The starting design is an antibody Fv whose two chains share a largely acidic face of a bacterial Imm33 domain-containing immunity protein. All structures and binding effects described here are computed predictions, not measurements.

Target: MGSNNYKLKSQDIKELVPSMGYCYASDTITVDGMKVGYMYREIRDDNDDSGWRFLSGTETEEYVEDDTNSMFFEVNVIANYDPAIIPYLKMRVGTELERVEGTDTFQAVEPE

Starting design: VH: QVQLQESGPGLVAPSQSLSITCTVSGFSLTRSYINWVRQPPGKGLEWLGMIYPNSTTEYNSALKSRLSISKDNSKSQVFLKMNSLHTDDTARYYCARIISPSGNYWGQGTTLTVSS VL: DIVLTQSPASLSASVGETVTITCRASGNLDIFLAWYQQKQGKSPQLLVYYESKLADGVPSRFSGSGSGTQYSLKINSLQPEDFGSYYCQHYHNKLITFGGGTKLEIK

Predicted complex (target, then binder):
Amino acid sequence: MGSNNYKLKSQDIKELVPSMGYCYASDTITVDGMKVGYMYREIRDDNDDSGWRFLSGTETEEYVEDDTNSMFFEVNVIANYDPAIIPYLKMRVGTELERVEGTDTFQAVEPE
Amino acid sequence: QVQLQESGPGLVAPSQSLSITCTVSGFSLTRSYINWVRQPPGKGLEWLGMIYPNSTTEYNSALKSRLSISKDNSKSQVFLKMNSLHTDDTARYYCARIISPSGNYWGQGTTLTVSS
Amino acid sequence: DIVLTQSPASLSASVGETVTITCRASGNLDIFLAWYQQKQGKSPQLLVYYESKLADGVPSRFSGSGSGTQYSLKINSLQPEDFGSYYCQHYHNKLITFGGGTKLEIK
Repeated sequence: MGSNNYKLKSQDIKELVPSMGYCYASDTITVDGMKVGYMYREIRDDNDDSGWRFLSGTETEEYVEDDTNSMFFEVNVIANYDPAIIPYLKMRVGTELERVEGTDTFQAVEPE
Repeated sequence: QVQLQESGPGLVAPSQSLSITCTVSGFSLTRSYINWVRQPPGKGLEWLGMIYPNSTTEYNSALKSRLSISKDNSKSQVFLKMNSLHTDDTARYYCARIISPSGNYWGQGTTLTVSS
Repeated sequence: DIVLTQSPASLSASVGETVTITCRASGNLDIFLAWYQQKQGKSPQLLVYYESKLADGVPSRFSGSGSGTQYSLKINSLQPEDFGSYYCQHYHNKLITFGGGTKLEIK
């Protein structure tokens, strides 16, 4: 049985983003191939953590709460899955963005 | 400083059970993956299993029926138990944080000898 | 399950030589291929992750390469501290597999 869990293989990964640490990403992106629909930057867990977390936006609350449904990646790897995130990666801790439906742009999640 | 330290019984008779404790510091078990790896004398590394932040476990399929990994987040401890020991289970046992791109953190290991 | 086969099992070389250690997978790997160095009596230490990225503090004389089922660790200009054992490691589908190891000895 081959290694097919994640959709991109090592030969598919290009250096699109300089090293900025690791992130968490939902399996809906890396295994199921969905685009990033929601991304946020939180206080890092350690010095190598970029703070970025990526979701497709299709996940149920139960799915998100199950740690087996996500994994650590270098940020560049997720940029290869969805290059639309790249313009936003330098935004500060506390940033929370949702994809504008049908586009490659993200907008701030507004408080009411 | 991230640290992991194993402690175990040292010597156990065949057919009995092993219990090893991994005590961690410098990071939170609530967000960490912890792995158990063993190394028989003069031989290579063998992965035994891991415990996820939410306490879900995965095991080496060849050993799964004999293994149990659990943890106590409040004590910063992870536990490895192995039943029905054989002399082939003689090895150095490590706990490690190895799934993170930044994580090269291994305990020093503890030796188990299984001998009658 | 994926099986990792390292070759050679042991290798003798002199200080200043360049050596290459290989790791062959029984199926295509994703990006989570790593290399570890283990010196006699010590715990393993991460050397390379994501196939080719050096861990912090690892000298540039080490390099990892490969894709699919074939991977290599190259050590240019061997130093006395490089002798020991080397293991490839793969994470796939919630399982971890180590290669059988390569023992690098001084000639």

Binder residues carry the prefix H: (heavy) or L: (light) and are numbered sequentially along each chain; unprefixed residues are the target's. CDR-H1 faces Glu42 and Asp45, CDR-H2 lies against Asp67 and Thr68, and CDR-H3 covers Tyr22, Met71 and Phe72. The light chain spans Tyr6, Ser10 and Glu74. Each variant is built on, and compared with, the best design so far, called the working design.

The first variant combines H:Ser102→Pro and L:Leu95→Ile. The CDR-H3 serine only grazes Tyr22 and Asp48, and the CDR-L3 leucine has no lasting contact. With these substitutions, predicted affinity rises sharply, and this becomes the working design. The proline packs against Gly21, Tyr22, Asp48 and Glu74 and may stiffen its loop. The isoleucine stays off the target, so proline is the likelier contributor, though neither is tested alone.

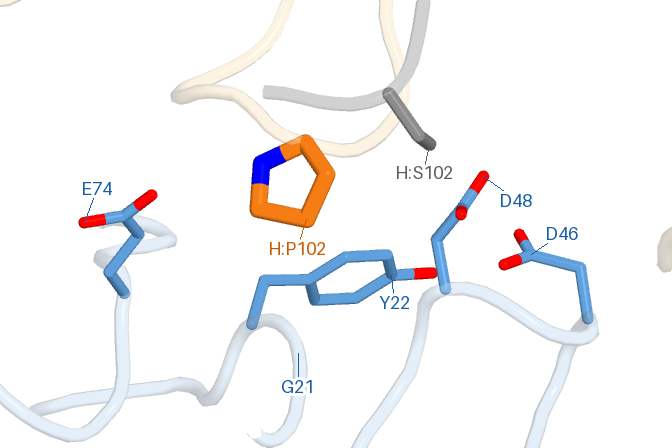
H:Ser102→Pro with target Gly21, Tyr22, Asp48 and Glu74, showing the old side chain in gray, the new in orange and target residues in blue. Only one of the repeated predictions is pictured each time, with dashes for its possible hydrogen bonds; only those that persist from model to model count as bonds in the text.

Next come L:Ser52→Asn and L:His92→Glu. The serine brushes Ser10, while the CDR-L3 histidine rests on Gly2 and Ser3 and hydrogen-bonds to the Gly2 backbone. Were the binder to take on both, the expected result would be a large loss of binding. Asparagine makes no stable contact, glutamate keeps only the Gly2 packing, and L:Lys53 switches its salt bridge from Glu74 to Glu15. Lost contacts and added negative charge may both contribute.

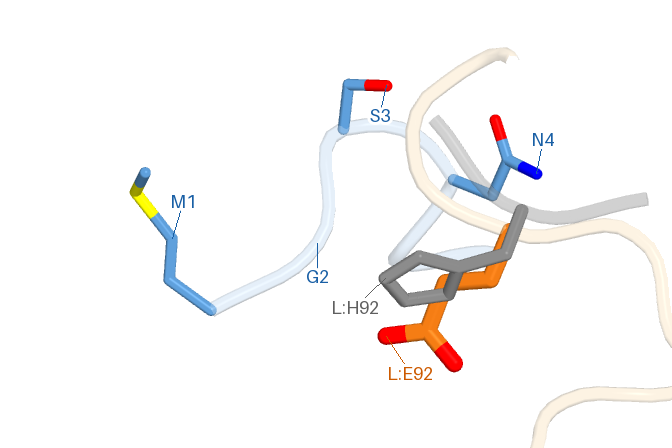
L:His92→Glu beside target Gly2, Ser3 and Asn4.

Another variant carries H:Tyr52→Leu, H:Asn54→Lys and L:Phe32→Leu. In CDR-H2, the tyrosine packs on Asp67 and Thr68, and the asparagine hydrogen-bonds to Asp67 and the Glu65 backbone; the CDR-L1 phenylalanine touches Tyr6 and Phe73. This variant's affinity probably rises above the working design's, and all three are carried forward. H:Leu52 preserves its contacts, L:Leu32 keeps Tyr6, and the lysine bonds to the Val64 backbone while still holding Asp67. New links join H:Thr56 to Asp67 and L:Glu51 to Lys9. A positive charge plausibly suits this acidic stretch, but the credit cannot be divided.

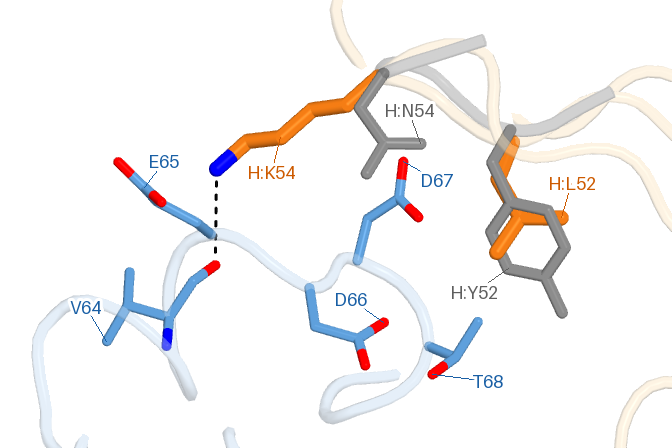
H:Asn54→Lys and H:Tyr52→Leu along target Val64 to Thr68.

In CDR-H1, H:Gly26→Trp accompanies H:Arg31→Glu. The glycine skims Asp45 and Asp46; the arginine forms salt bridges with Glu42 and Asp45 but lies near the like-charged Arg53. When both go in, predicted affinity holds, so the working design stands. Tryptophan remains peripheral, and glutamate pairs with Arg53 while facing Glu42, Asp45 and Asp49. In this mixed patch, either charge apparently meets both attraction and repulsion.

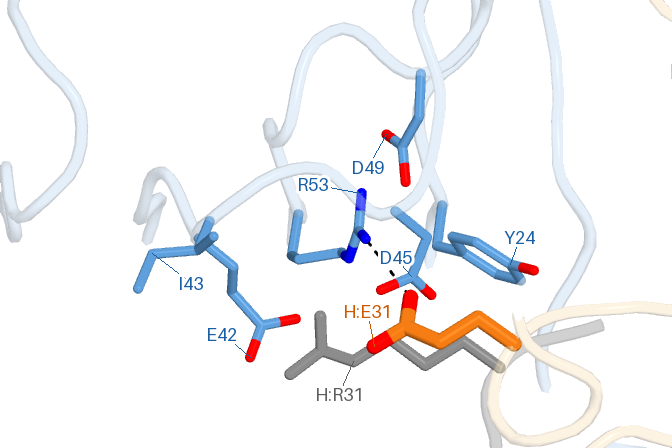
H:Arg31→Glu among target Glu42, Asp45, Asp49 and Arg53.

H:Pro53→Gln and L:Lys94→His replace residues that lean on Asp67 and Thr68, respectively. The computed result is an improvement in binding, and the pair joins the working design. Both contacts persist, the CDR-L3 histidine adds a hydrogen bond to the Thr68 backbone, and H:Ser28 gains one to Asp45. These extra polar links may account for the gain.

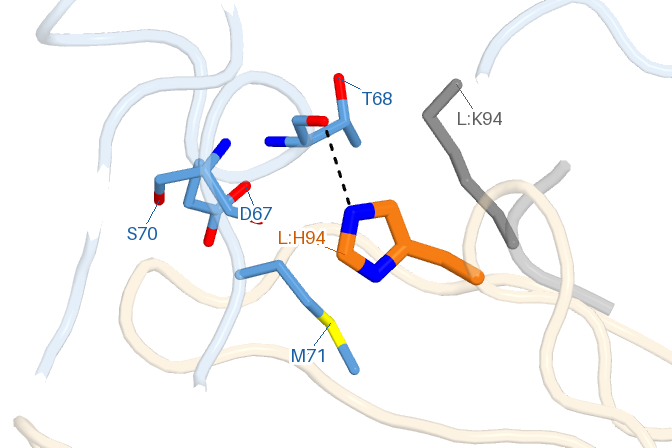
L:Lys94→His near target Asp67, Thr68, Ser70 and Met71.

H:Ile99→Met alters a CDR-H3 residue lying on Tyr22 and Phe72, and L:Tyr49→Leu a framework residue hydrogen-bonded to Glu74. Affinity probably stays level, and neither is adopted. Methionine covers the same two rings, suggesting that either hydrophobic side chain serves. Leucine all but leaves Glu74, though new packing by H:Ser100 and H:Pro102 may compensate.

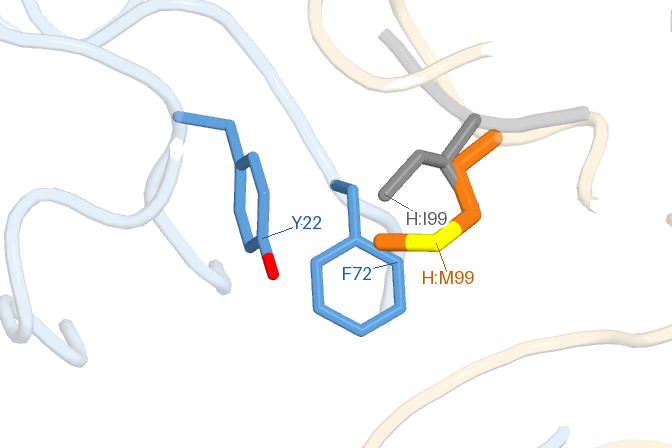
H:Ile99→Met with target Tyr22 and Phe72.

H:Leu52→Val shortens the side chain on Asp67 and Thr68, while L:His92→Phe replaces a histidine that now only brushes Asn4 and Asn5. With this pair, predicted affinity falls. Phenylalanine gains packing on Asn4, but valine loses Thr68, perhaps because it is shorter and branches close to the backbone.

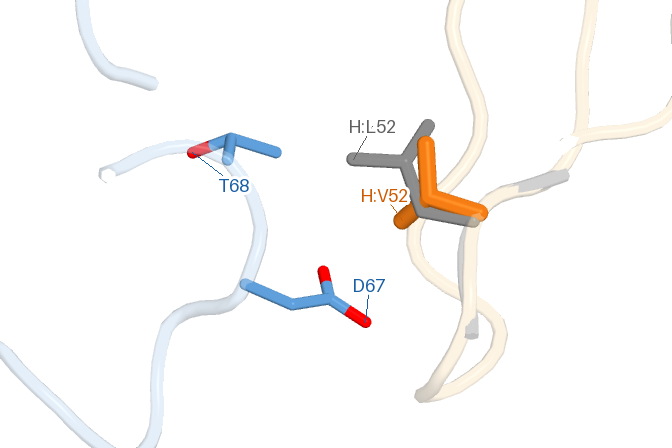
H:Leu52→Val with target Asp67 and Thr68.

H:Leu52→Ile revisits that contact with Asp67 and Thr68, together with L:Tyr49→Asn at the hydrogen bond to Glu74. The expected result is a loss of binding. Isoleucine keeps both neighbours, asparagine loses Glu74, and H:Tyr33 slips off Phe72. Since leucine at L:49 also gives up the hydrogen bond without a net penalty, the cause may be the lost tyrosine packing going wholly unreplaced, or the branching of isoleucine.

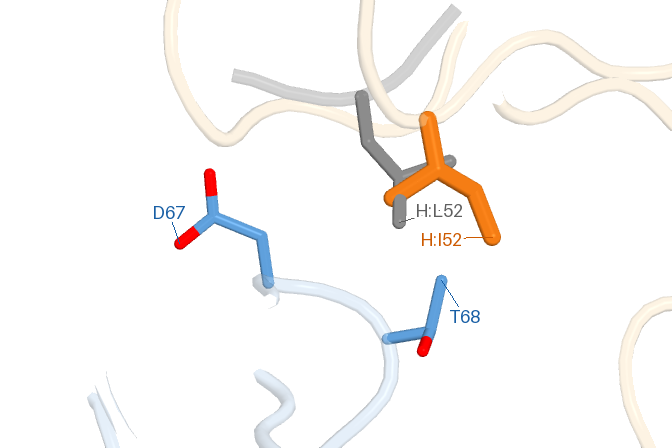
H:Leu52→Ile with target Asp67 and Thr68.

H:Lys54→Glu, H:Arg97→Gly and L:Ile31→Arg come together. The lysine now forms a salt bridge with Glu65, the CDR-H3 arginine forms one with Asp46, and the CDR-L1 isoleucine packs on Lys9 and Ser10. Affinity probably sinks far below the working design's, and no reliable binding pose emerges. There are thus no new contacts to inspect, but the chemistry looks unfavorable: two salt bridges are removed, an acid is set among acids, and an arginine is placed near Lys9.

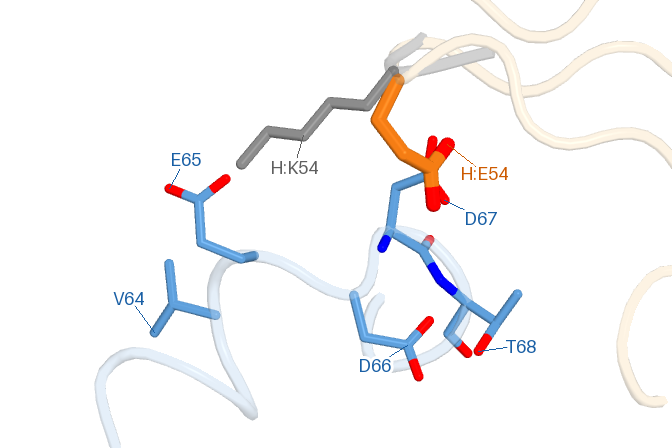
H:Lys54→Glu laid onto the working design's pose, beside target Glu65, Asp66 and Asp67.

H:Leu52→Ile, at Asp67 and Thr68, is now paired with L:Leu32→Lys, which replaces the leucine on Tyr6. Predicted affinity falls steeply, and the complex cannot be placed with confidence. The earlier variant with this isoleucine fares less badly, which casts suspicion on putting a charge into the hydrophobic Tyr6 contact.

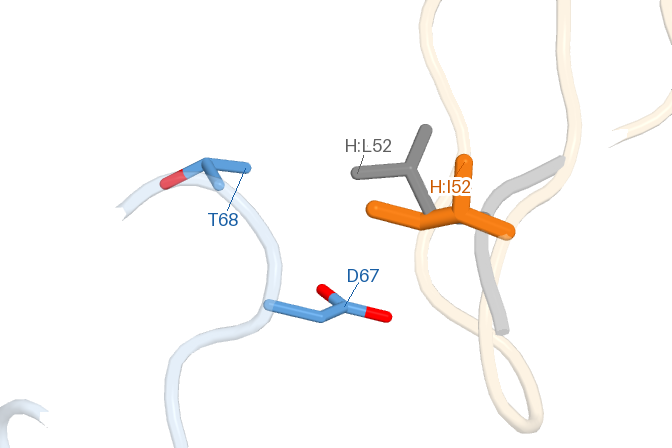
H:Leu52→Ile laid onto the working design's pose, beside target Asp67 and Thr68.

H:Phe27→Pro changes a CDR-H1 residue on the fringe of Asp45 and Asp46, and L:Tyr91→Val a CDR-L3 residue packed on Met71. The computed result is essentially no change in binding, and the pair is set aside. Proline settles on Asp46, and although valine hardly reaches Met71, L:His94 now does. These gains may offset the reduced packing and three lost hydrogen bonds.

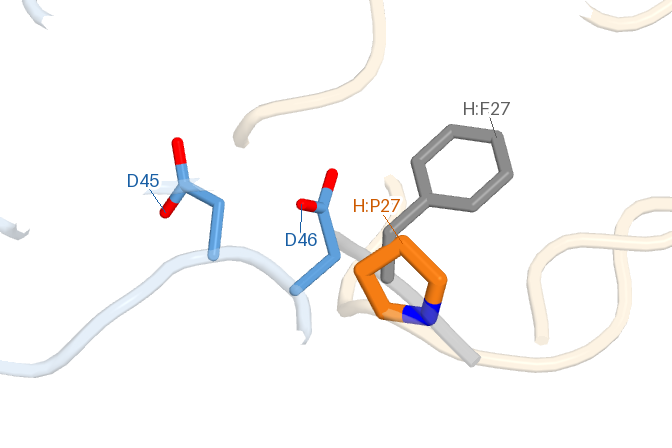
H:Phe27→Pro near target Asp45 and Asp46.

The next variant has H:Arg31→Tyr, H:Ser100→Asn and L:Ile31→Val. The arginine touches Asp45 and bonds to the Ile43 backbone, the CDR-H3 serine lies on Phe72 and Phe73 and bonds to the Glu74 backbone, and the isoleucine meets Lys9 and Ser10. Affinity probably drops below the working design's. Tyrosine makes broad contacts, including a hydrogen bond to Glu42, and valine retains both neighbours. However, asparagine loses the Glu74 bond and H:Ile99 leaves Tyr22 and Phe72, so a disturbed CDR-H3 may outweigh the gains.

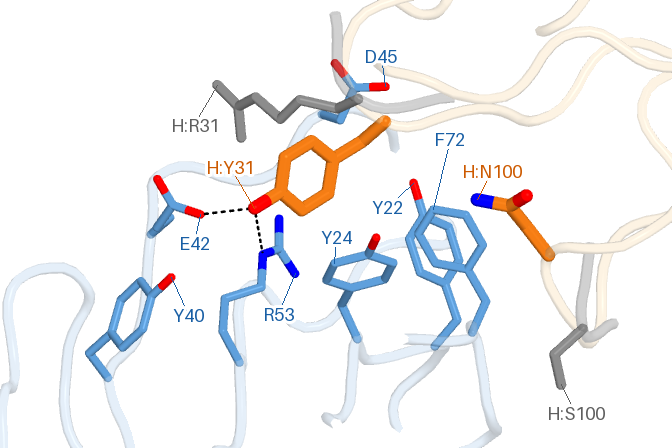
H:Arg31→Tyr and H:Ser100→Asn with target Tyr22, Tyr24, Glu42, Asp45, Arg53 and Phe72.

H:Ser55→Ala affects a CDR-H2 residue that grazes Asp67, and H:Pro102→Lys one that currently packs only on Asp48. With both in place, predicted affinity holds, and the working design is unchanged. Alanine stays marginal, and lysine packs on Asp48 without forming a salt bridge. Proline's rigidity therefore seems dispensable here; reaching Asp48 may matter more.

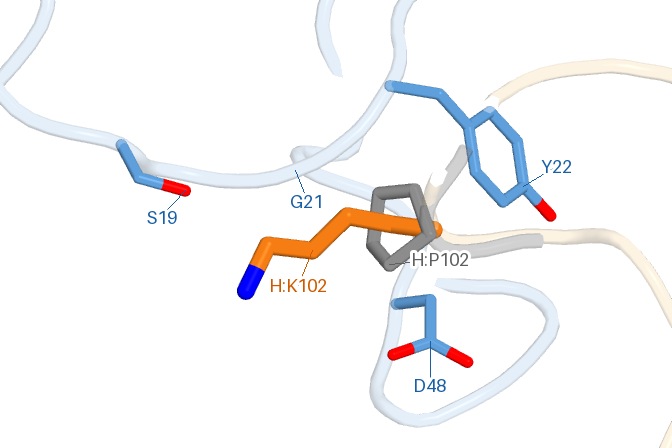
H:Pro102→Lys near target Gly21, Tyr22 and Asp48.

H:Tyr33→Phe and L:Tyr50→Leu replace two tyrosines. The first, in CDR-H1, bonds to the Ser70 backbone and packs on Met71 and Phe72; the second, in CDR-L2, bonds to the Glu74 backbone and packs on Glu74 and Val77. The expected result is a large loss of binding. Phenylalanine keeps only Phe72, leucine makes just glancing contacts, and neighbouring light-chain bonds to Lys9 and Ser10 disappear. Neither replacement has a hydroxyl, suggesting that at least one tyrosine anchors the interface by combining packing with hydrogen bonding.

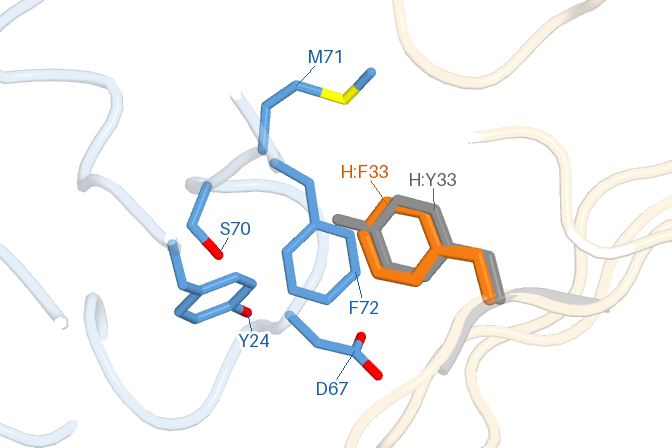
H:Tyr33→Phe with target Ser70, Met71 and Phe72.

H:Ser32→Gly trims a residue that brushes Phe72, and L:Leu29→Ala one whose backbone bonds to Lys9. Affinity probably sinks below the working design's. Neither new residue holds a contact, and L:Asp30 loses Tyr6. Because alanine has the same backbone as leucine, the effect is presumably indirect, with smaller side chains supporting the two CDR1 loops less well.

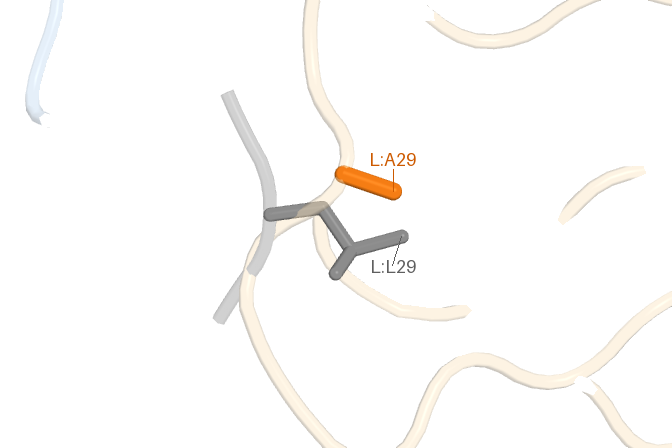
Close-up of L:Leu29→Ala, with no target residue near enough to be drawn.

L:Ile31→Thr and L:Leu32→Val alter adjacent CDR-L1 residues, one against Lys9 and Ser10, the other against Tyr6. When both go in, predicted affinity falls sharply. Threonine scarcely reaches Ser10, valine loses Tyr6, and the L:Leu29 bond to Lys9 goes too. This loop seems to need enough hydrophobic bulk to stay seated.

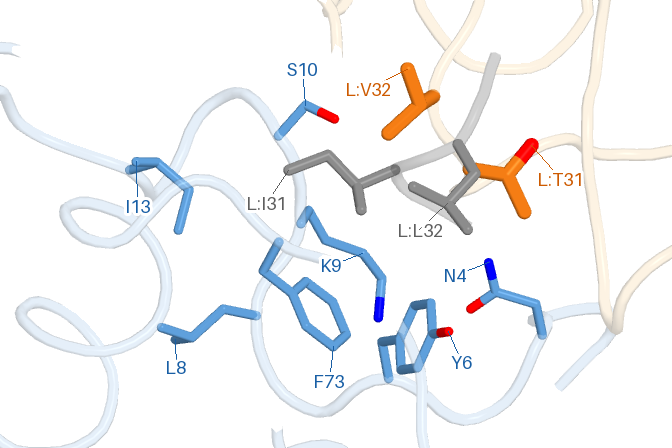
L:Ile31→Thr and L:Leu32→Val near target Tyr6, Lys9 and Ser10.

The best design overall carries H:Tyr52→Leu, H:Pro53→Gln, H:Asn54→Lys, H:Ser102→Pro, L:Phe32→Leu, L:Lys94→His and L:Leu95→Ile. It is predicted to bind far better than the starting design, with a confidently modelled interface.

Final design: VH: QVQLQESGPGLVAPSQSLSITCTVSGFSLTRSYINWVRQPPGKGLEWLGMILQKSTTEYNSALKSRLSISKDNSKSQVFLKMNSLHTDDTARYYCARIISPPGNYWGQGTTLTVSS VL: DIVLTQSPASLSASVGETVTITCRASGNLDILLAWYQQKQGKSPQLLVYYESKLADGVPSRFSGSGSGTQYSLKINSLQPEDFGSYYCQHYHNHIITFGGGTKLEIK

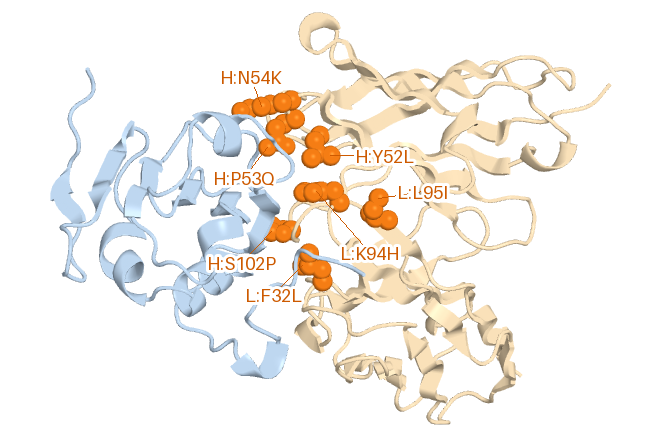
The whole final complex, with the target pale blue, the binder pale orange and side chains that differ from the start as orange spheres.

The predictions favor a binder that grips the target's central stretch from Ser70 to Glu74, with tyrosines at H:33 and L:50, serine at H:100, and isoleucine or methionine at H:99. Along the acidic flanks, they favor lysine at H:54 for Glu65, arginine at H:97 for Asp46, and proline or lysine at H:102 for Asp48. Around Thr68, leucine at H:52, glutamine at H:53 and histidine at L:94 do well. Toward Tyr6, Lys9 and Ser10, the preference is for hydrophobic bulk in CDR-L1: leucine at L:29 and L:32, and isoleucine at L:31. The mixed patch at H:31 accepts either charge.

Since substitutions are always tested in groups, these assignments remain inferences. The predictions argue against an acid at H:54, valine or isoleucine at H:52, glutamate or phenylalanine at L:92, charged or smaller residues at L:31 and L:32, and giving up the two central tyrosines' hydrogen bonds to the target backbone.